The target is a DEP domain-containing protein from Cyanobacteriota.

Target sequence: MNIETAKQKVFALLLMRFKLSTIDSFEITKDWLKNHPDNDWNTLESCLKNNLMRLENNKLVEIYDQRIITLVNDLRGKEGLEIKDRKYRLTTYHKCFVGSEAIEWMEKRYILSKSEAIRLGQELIDLKIIHHVTDDHEFKNGFFFYRFYLDE

Starting nanobody (VHH), numbered sequentially along the chain: AVQLQASGGGFVQPGGSLRLSCAASGFTFDINVIGWFRQAPGKEREFVSYIQVLYGTTYYADSVKGRFTISRDNSKNTVYLQMNSLRAEDTATYYCAKGRPLGSGTVPEEYDYWGQGTQVTVSS

Predicted starting complex, target first:
């Protein structure tokens, strides 16, 4: 995505979520990008779109530590998980992903053991970022459906 | 731009030891993999070792296994490569790199950020 489109989406998100004027949005985003030199407008858009930021004392602040932010942005990114409507028995579950697929994805993306990937997925549940679609399970390796709360 | 900085190279006799450091500037390690690669003149960049910084999983090229040890100090945002029992064929410029591979972790193209190299020369 070109940088002007990402910048426009960031300003729209800041107005919608934080009621920031264009001038305030420009100053706040300039400050954030200065302090995050390996990030760009596309990264900032992803963080805002994925509910990973809050506004505190006129500064954008990450809600989670960097590893969780990176994980969520990657899972929801272009090369991330297949998030789609899925039918199981007579029920359609909207915008969900499969636990075993997420575990395999994390194993490959980050060179993790299966137990490490399961623990990382469980952290997302504990942080209230994802949940099992009927809230019946912890994060498990298998054909279990999970959803990001932001997709509810 | 943010870069990794490899340091600690030098001249050493065969059988000697060196400890290389890879320090990050401008960002914090997270769930990345940090890899060491080396390149002798006229040769392609060769995989040496990697570490999964968050969980500590390590892997070594066969040519260095048992002689080299990769480790981390997350409080200093630094990864170390302890090189023991050095040989003439270990002579190279050593580079560290950071990435989130979708593969083996042994291919340079899987890494997004690269440091300037540090020279290691093993000679009698």
């Amino acid at each position: 995505m070109n940088i002007e489109t990402a910048k426009q989406k960031v300003f729209a998100l800041l107005l919608m979520r934080f009621k920031l004027s264009t001038i305030d949005s420009f100053e706040i985003t300039k400050d954030w990008l200065k302090n995050h030199p390996d990030n760009d407008w596309n990264t900032l858009e992803s963080c805002l779109k994925n509910n990973l930021m809050r506004l505190e004392n006129n500064k954008l602040v990450e809600i989670y530590d960097q590893r969780i932010i990176t994980l969520v942005n990657d899972l929801r990114g272009k090369e991330g998980l297949e998030i789609k409507d899925r039918k199981y028995r007579l029920t359609t579950y909207h915008k969900c992903f499969v636990g075993s697929e997420a575990i395999e994805w994390m194993e490959k993306r980050y060179i993790l053991s299966k137990s490490e990937a399961i623990r990382l997925g469980q952290e997302l549940i504990d942080l209230k970022i994802i949940h099992h679609v009927t809230d019946d399970h912890e994060f498990k390796n298998g054909f279990f459906f999970y959803r990001f709360y932001l997709d509810e | 731009a943010v870069q990794l900085q490899a340091s600690g190279g030098g001249f050493v006799q065969p059988g000697g030891s060196l400890r290389l450091s890879c320090a990050a500037s401008g960002f914090t390690f997270d769930i990345n993999v940090i890899g060491w690669f080396r390149q002798a003149p006229g040769k392609e960049r060769e995989f040496v070792s990697y570490i999964q910084v968050l969980y500590g999983t390590t892997y070594y090229a066969d040519s260095v296994k048992g002689r080299f040890t990769i480790s981390r100090d997350n409080s200093k945002n630094t990864v170390y490569l302890q090189m023991n029992s050095l040989r003439a064929e270990d002579t190279a410029t050593y580079y560290c790199a950071k990435g989130r591979p979708l593969g083996s972790g042994t291919v340079p193209e899987e890494y997004d950020y690269w440091g300037q190299g540090t020279q290691v020369t093993v000679s009698s």

None of these binders has been made or assayed, and all structures and binding effects are computed predictions.

## Variant 1: G99L

Q: The starting design has no reliably modelled position on the target, so the contacts of its CDR3 residue Gly99 are unknown. What does G99L do?

A: The edit is predicted to boost binding, and this variant becomes the current lead. Leu99 rests against target Ile111. A hydrophobic side chain probably helps seat the loop there in a way glycine cannot.

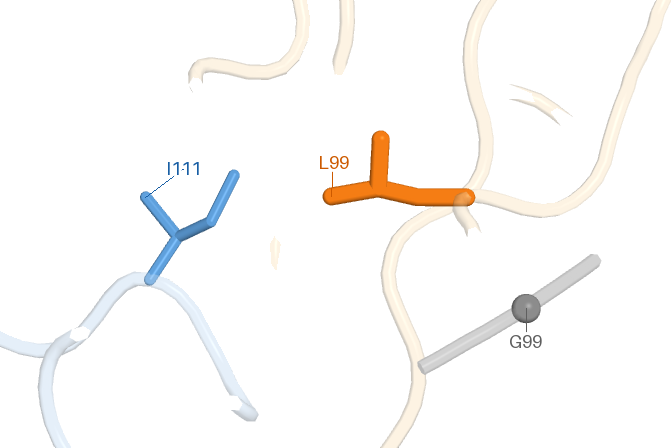
G99L beside target Ile111, with the old residue in gray, the new side chain in orange and the target in blue. In every panel, a dashed line is a polar contact in that particular model; a bond that most other predictions lack is treated as absent in the text.

## Variant 2: Y55E

Q: Tyr55, in the binder's CDR2, lies against target Leu112, Glu116 and Arg119. How does Y55E compare with the current lead?

A: It underperforms in silico and is dropped. The binder can no longer be placed with confidence. Glutamate could in principle pair with Arg119, but it lacks the ring's broad surface and may be repelled by Glu116.

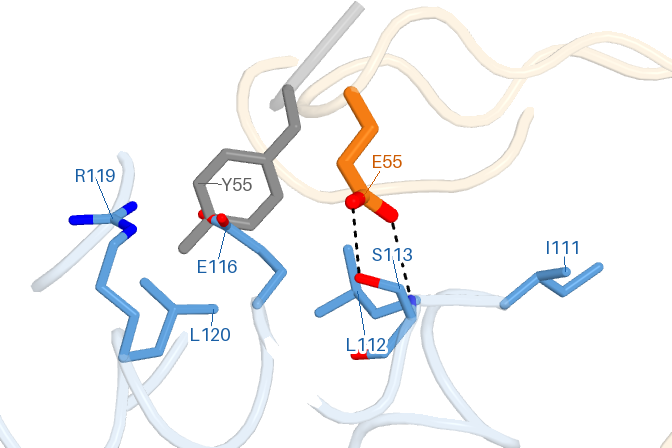
Y55E with target Ile111, Leu112, Ser113, Glu116, Arg119 and Leu120.

## Variant 3: G105K

Q: Gly105 in CDR3 only grazes target Ile111. What follows when G105K adds a long, positively charged side chain?

A: Binding is predicted to diminish sharply, so glycine stays. No dependable model of the complex emerges. There may be too little room for lysine, or the loop may need a backbone shape that glycine adopts more easily.

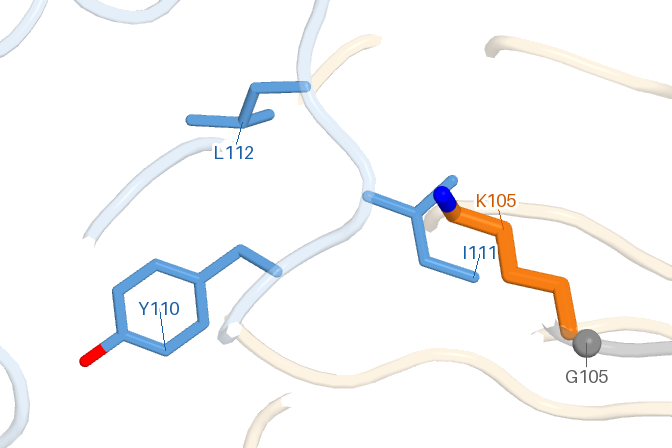
G105K laid onto the current lead's pose, near target Tyr110, Ile111 and Leu112.

## Variant 4: Y55K

Q: Y55K puts a positive charge where the binder's Tyr55 meets target Leu112, Glu116 and Arg119. How does it fare?

A: This edit is predicted to be strongly deleterious, and Tyr55 is retained. The variant's placement is uncertain. Since both charges do poorly here, the likeliest shared cause is loss of the aromatic ring, which can cover leucine and the nonpolar stems of charged side chains.

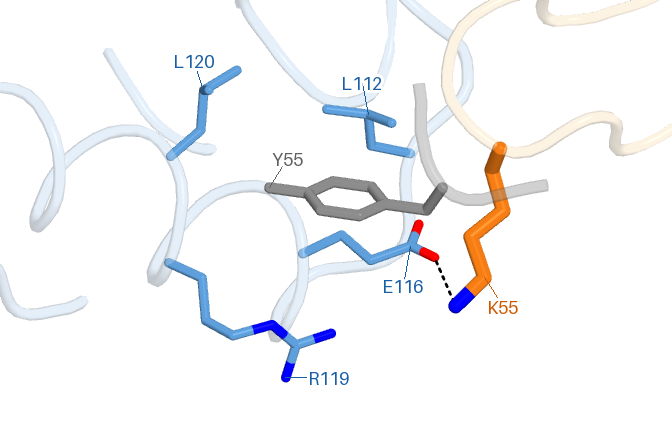
Y55K among target Leu112, Glu116, Arg119 and Leu120.

## Variant 5: Q52N

Q: Gln52 in CDR2 hydrogen-bonds to the backbone of target Tyr110 and sits against Ile111 and Leu112. What is the effect of Q52N, which keeps the amide on a shorter chain?

A: The variant underperforms the current lead in silico and is set aside. Its contacts cannot be assigned reliably. One methylene shorter, asparagine may fail to reach the target backbone.

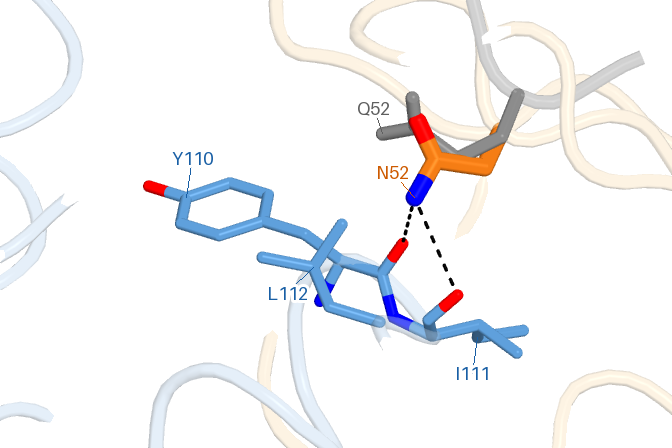
Q52N next to target Tyr110, Ile111 and Leu112.

## Variant 6: Q52V

Q: The same binder glutamine has both a polar partner, the target's Tyr110 backbone, and nonpolar ones, Ile111 and Leu112. What happens with the hydrophobic edit Q52V?

A: Valine is predicted to diminish binding, so Gln52 remains. The binding arrangement is left unresolved. Valine's side chain is short and cannot hydrogen-bond, which together with the asparagine result suggests a need for a polar group at glutamine's reach.

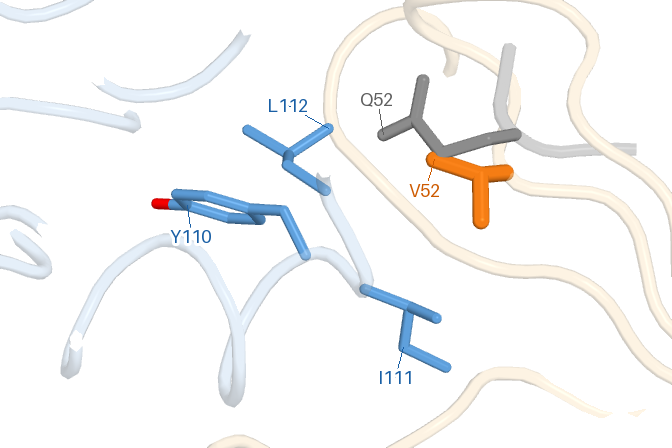
Q52V with target Tyr110, Ile111 and Leu112.

## Variant 7: T28N

Q: In CDR1, Thr28 contacts Gln66 and Thr70 on a target helix and hydrogen-bonds to Thr70. How does the polar exchange T28N turn out?

A: It underperforms by a wide margin in silico and is not kept. The complex is too uncertain to show new contacts. Threonine's compact pairing of hydroxyl and methyl probably lets it bond and fit against the helix at once, a geometry the longer amide may not reproduce.

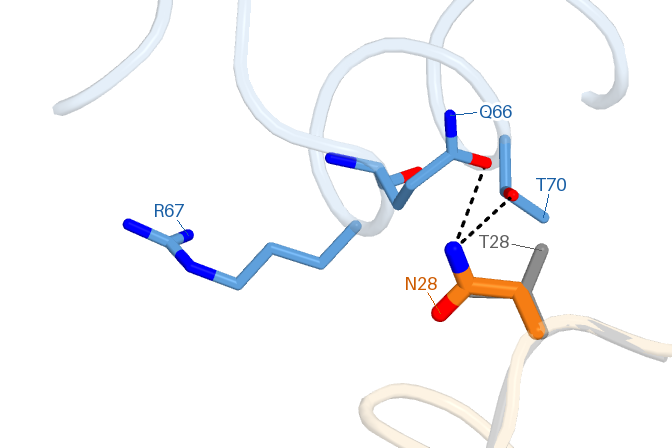
T28N alongside target Gln66, Arg67 and Thr70.

## Variant 8: Y50S

Q: Tyr50 in CDR2 makes only glancing contact with target Ile111. What comes of shrinking it with Y50S?

A: The edit is predicted to diminish binding greatly, and the tyrosine stays. The binder loses its well-defined position. So light a contact does not explain this, though the ring may support the nanobody's own loops.

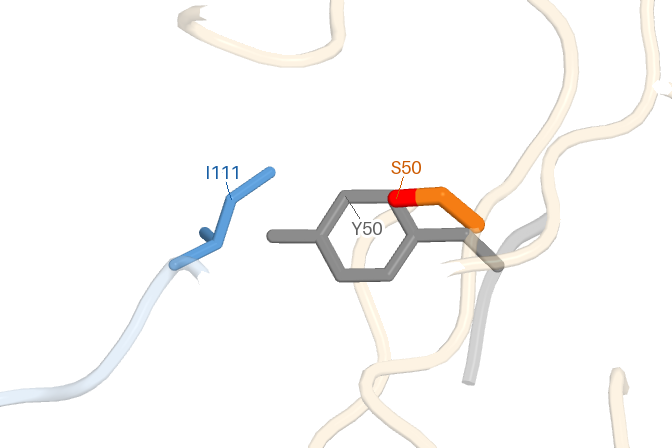
Y50S near target Ile111.

## Variant 9: V33I

Q: Val33 in CDR1 leans on target Ile111. How does V33I, which adds one carbon, affect the design?

A: It is predicted to be deleterious, leaving Val33 in place. Ile33 touches target Tyr110 as well as Ile111, but the hydrogen bond from binder Thr57 to target Glu116 disappears. The extra bulk may shift the binder enough that a local gain costs more elsewhere.

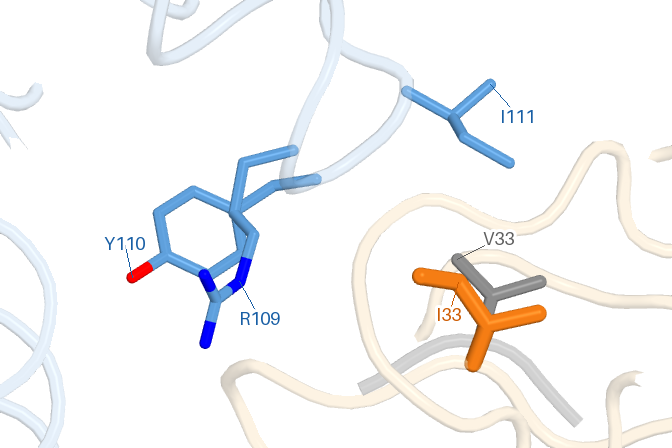
V33I with target Arg109, Tyr110 and Ile111.

## Variant 10: L54P

Q: Leu54 in CDR2 nestles against target Leu112 and Leu120. What is expected of L54P?

A: Proline is predicted to be highly deleterious, so Leu54 is kept. No trustworthy binding mode is found. The edit probably breaks up a hydrophobic cluster of leucines, and proline's constrained backbone may also distort the loop.

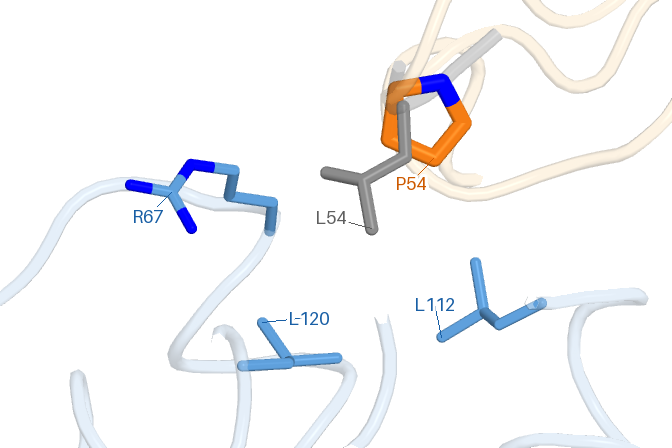
L54P superimposed on the current lead's pose, with target Arg67, Leu112 and Leu120.

## Variant 11: L99V

Q: The current lead's Leu99, in CDR3, rests against target Ile111. What does the smaller side chain of L99V do?

A: This variant outperforms the current lead in silico and takes its place. Val99 only brushes Ile111, and binder Leu102 loses its close contact with target Lys108, so the contacts do not explain the gain. Both leucine and valine improve on glycine, and the compact, beta-branched valine may better support the base of CDR3.

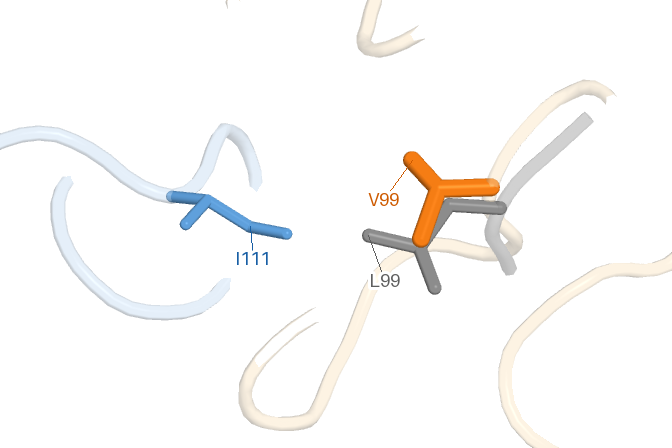
L99V beside target Ile111.

## Variant 12: Q52Y

Q: With Val99 in place, the binder's Gln52 still hydrogen-bonds to the target's Tyr110 backbone and contacts Leu112. How does Q52Y compare?

A: In silico it underperforms severely, and glutamine is retained. Where the variant sits is unclear. Tyrosine can hydrogen-bond, but its bulky ring holds the polar group elsewhere. As with asparagine and valine, the likely problem is losing glutamine's particular combination of length and polarity.

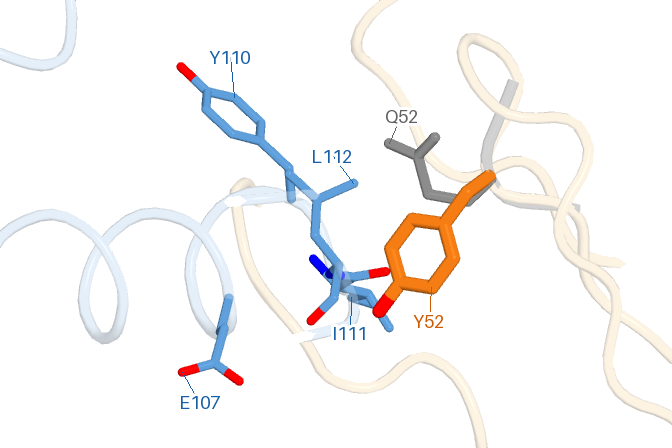
Q52Y laid onto the current lead's pose, near target Glu107, Tyr110, Ile111 and Leu112.

## Variant 13: P101L

Q: Pro101 in CDR3 lies against Arg109 on a target helix. What results from P101L?

A: Leucine is predicted to diminish binding substantially and is not carried forward. The model gives no firm picture of its contacts. Proline may hold the loop in a shape suited to Arg109, which a larger, more flexible residue would not preserve.

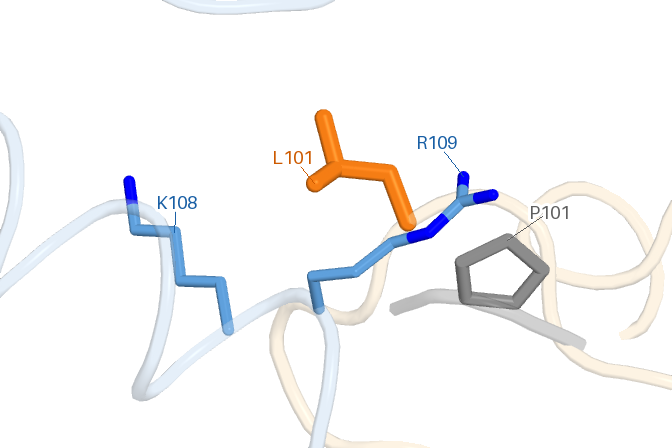
P101L with target Lys108 and Arg109.

## Variant 14: G105K with Val99

Q: The binder's Gly105 still skims target Ile111 now that CDR3 carries Val99. What does G105K do in this setting?

A: It is again predicted to be strongly deleterious, and Gly105 stays. The binder's orientation is once more uncertain. Similar results with Leu99 and Val99 suggest a constraint of space or backbone shape at position 105 itself.

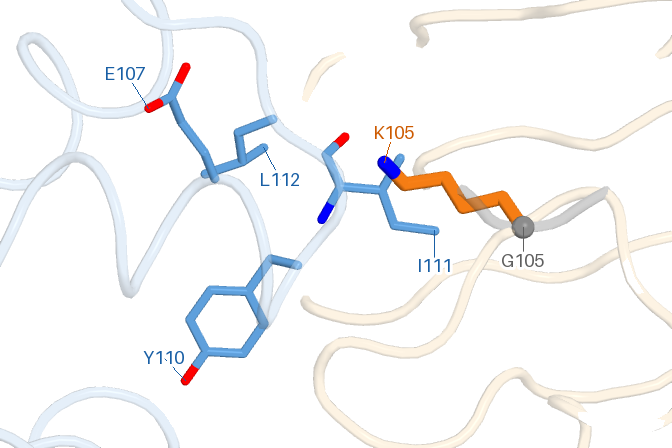
G105K overlaid on the current lead's pose, with target Glu107, Tyr110, Ile111 and Leu112.

## Variant 15: L102N

Q: Leu102 in CDR3 has only marginal contact with target Lys108. How does the polar edit L102N fare?

A: It is predicted to boost binding greatly, and the variant becomes the current lead. Asn102 hydrogen-bonds to the backbone of target Arg109 through both its own backbone and its side chain, while binder Val99 settles against target Ile111. Backbone groups near a helix end often lack partners, so asparagine probably anchors the loop where leucine offered little.

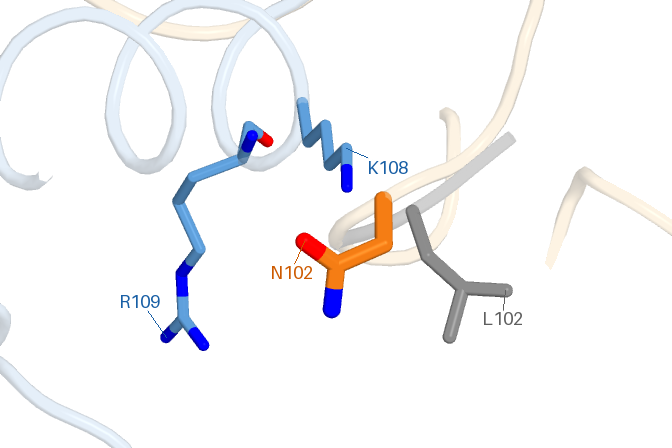
L102N next to target Lys108 and Arg109.

## Variant 16: S104T

Q: Ser104 in CDR3 lightly touches target Ile111. What is the effect of adding a methyl group through S104T?

A: The edit is predicted to be neutral, and the current lead keeps serine. Thr104 makes the same faint contact, suggesting that the methyl neither fills a useful space nor causes a clash.

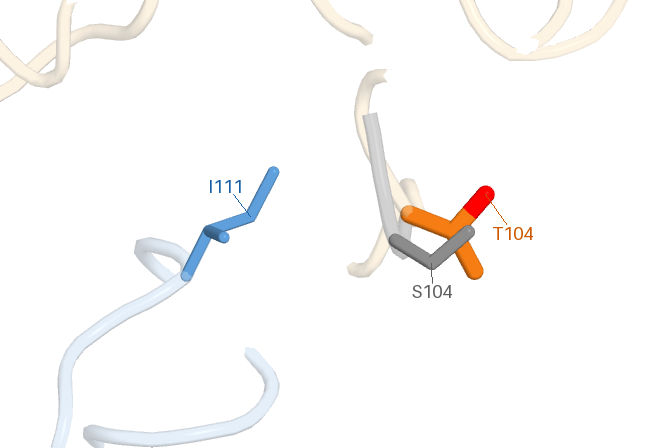
S104T near target Ile111.

## What the predictions favor

The best design overall is variant 15, which carries G99V+L102N relative to the start and far outperforms it in silico, with a confidently modelled interface.

Its sequence: AVQLQASGGGFVQPGGSLRLSCAASGFTFDINVIGWFRQAPGKEREFVSYIQVLYGTTYYADSVKGRFTISRDNSKNTVYLQMNSLRAEDTATYYCAKVRPNGSGTVPEEYDYWGQGTQVTVSS

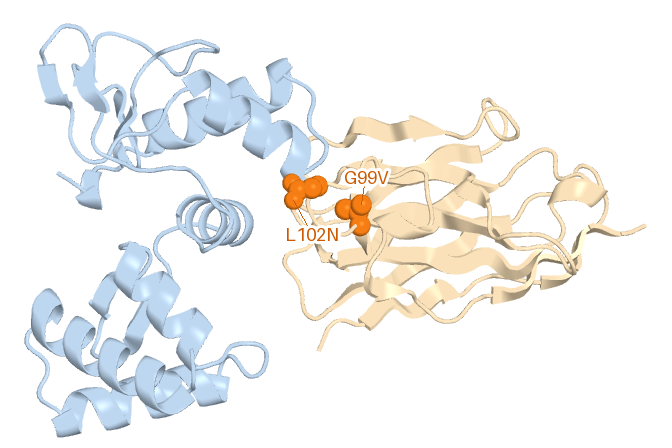
The whole final complex, with the target in pale blue, the binder in pale orange and the side chains that differ from the start as orange spheres.

The predictions favor a binder that grips the target from Arg109 to Leu112, combining hydrogen bonds to the backbone with closely fitted nonpolar contacts. In CDR3, that means a small hydrophobic residue, Val99, at target Ile111, a rigid Pro101 against Arg109, and the short amide of Asn102 bonding to the Arg109 backbone.

In CDR2, the preferred residues are Gln52, whose longer amide reaches the target's Tyr110 backbone, and hydrophobic Leu54 against target Leu112 and Leu120. Aromatic Tyr55 lies along target Glu116 and Arg119 and hydrogen-bonds to Glu123 and the Leu120 backbone, while binder Thr57 bonds to Glu116.

CDR1 supplies the compact, polar Thr28 at target Gln66 and Thr70, and Asp30 against Arg67. Its nonpolar Ile31 meets target Thr70, Leu71 and Tyr110, and its Val33 meets Ile111. Binder positions 30, 31 and 57 are not varied, so their roles rest on the modelled structure alone.

The predictions disfavor either charge at binder position 55, proline at 54, extra bulk at 33, asparagine at 28, leucine at 101, and asparagine, valine or tyrosine at 52. They also favor keeping Tyr50 and Gly105: a residue with little target contact may offer room for improvement, as at 102, but it is not necessarily free to change.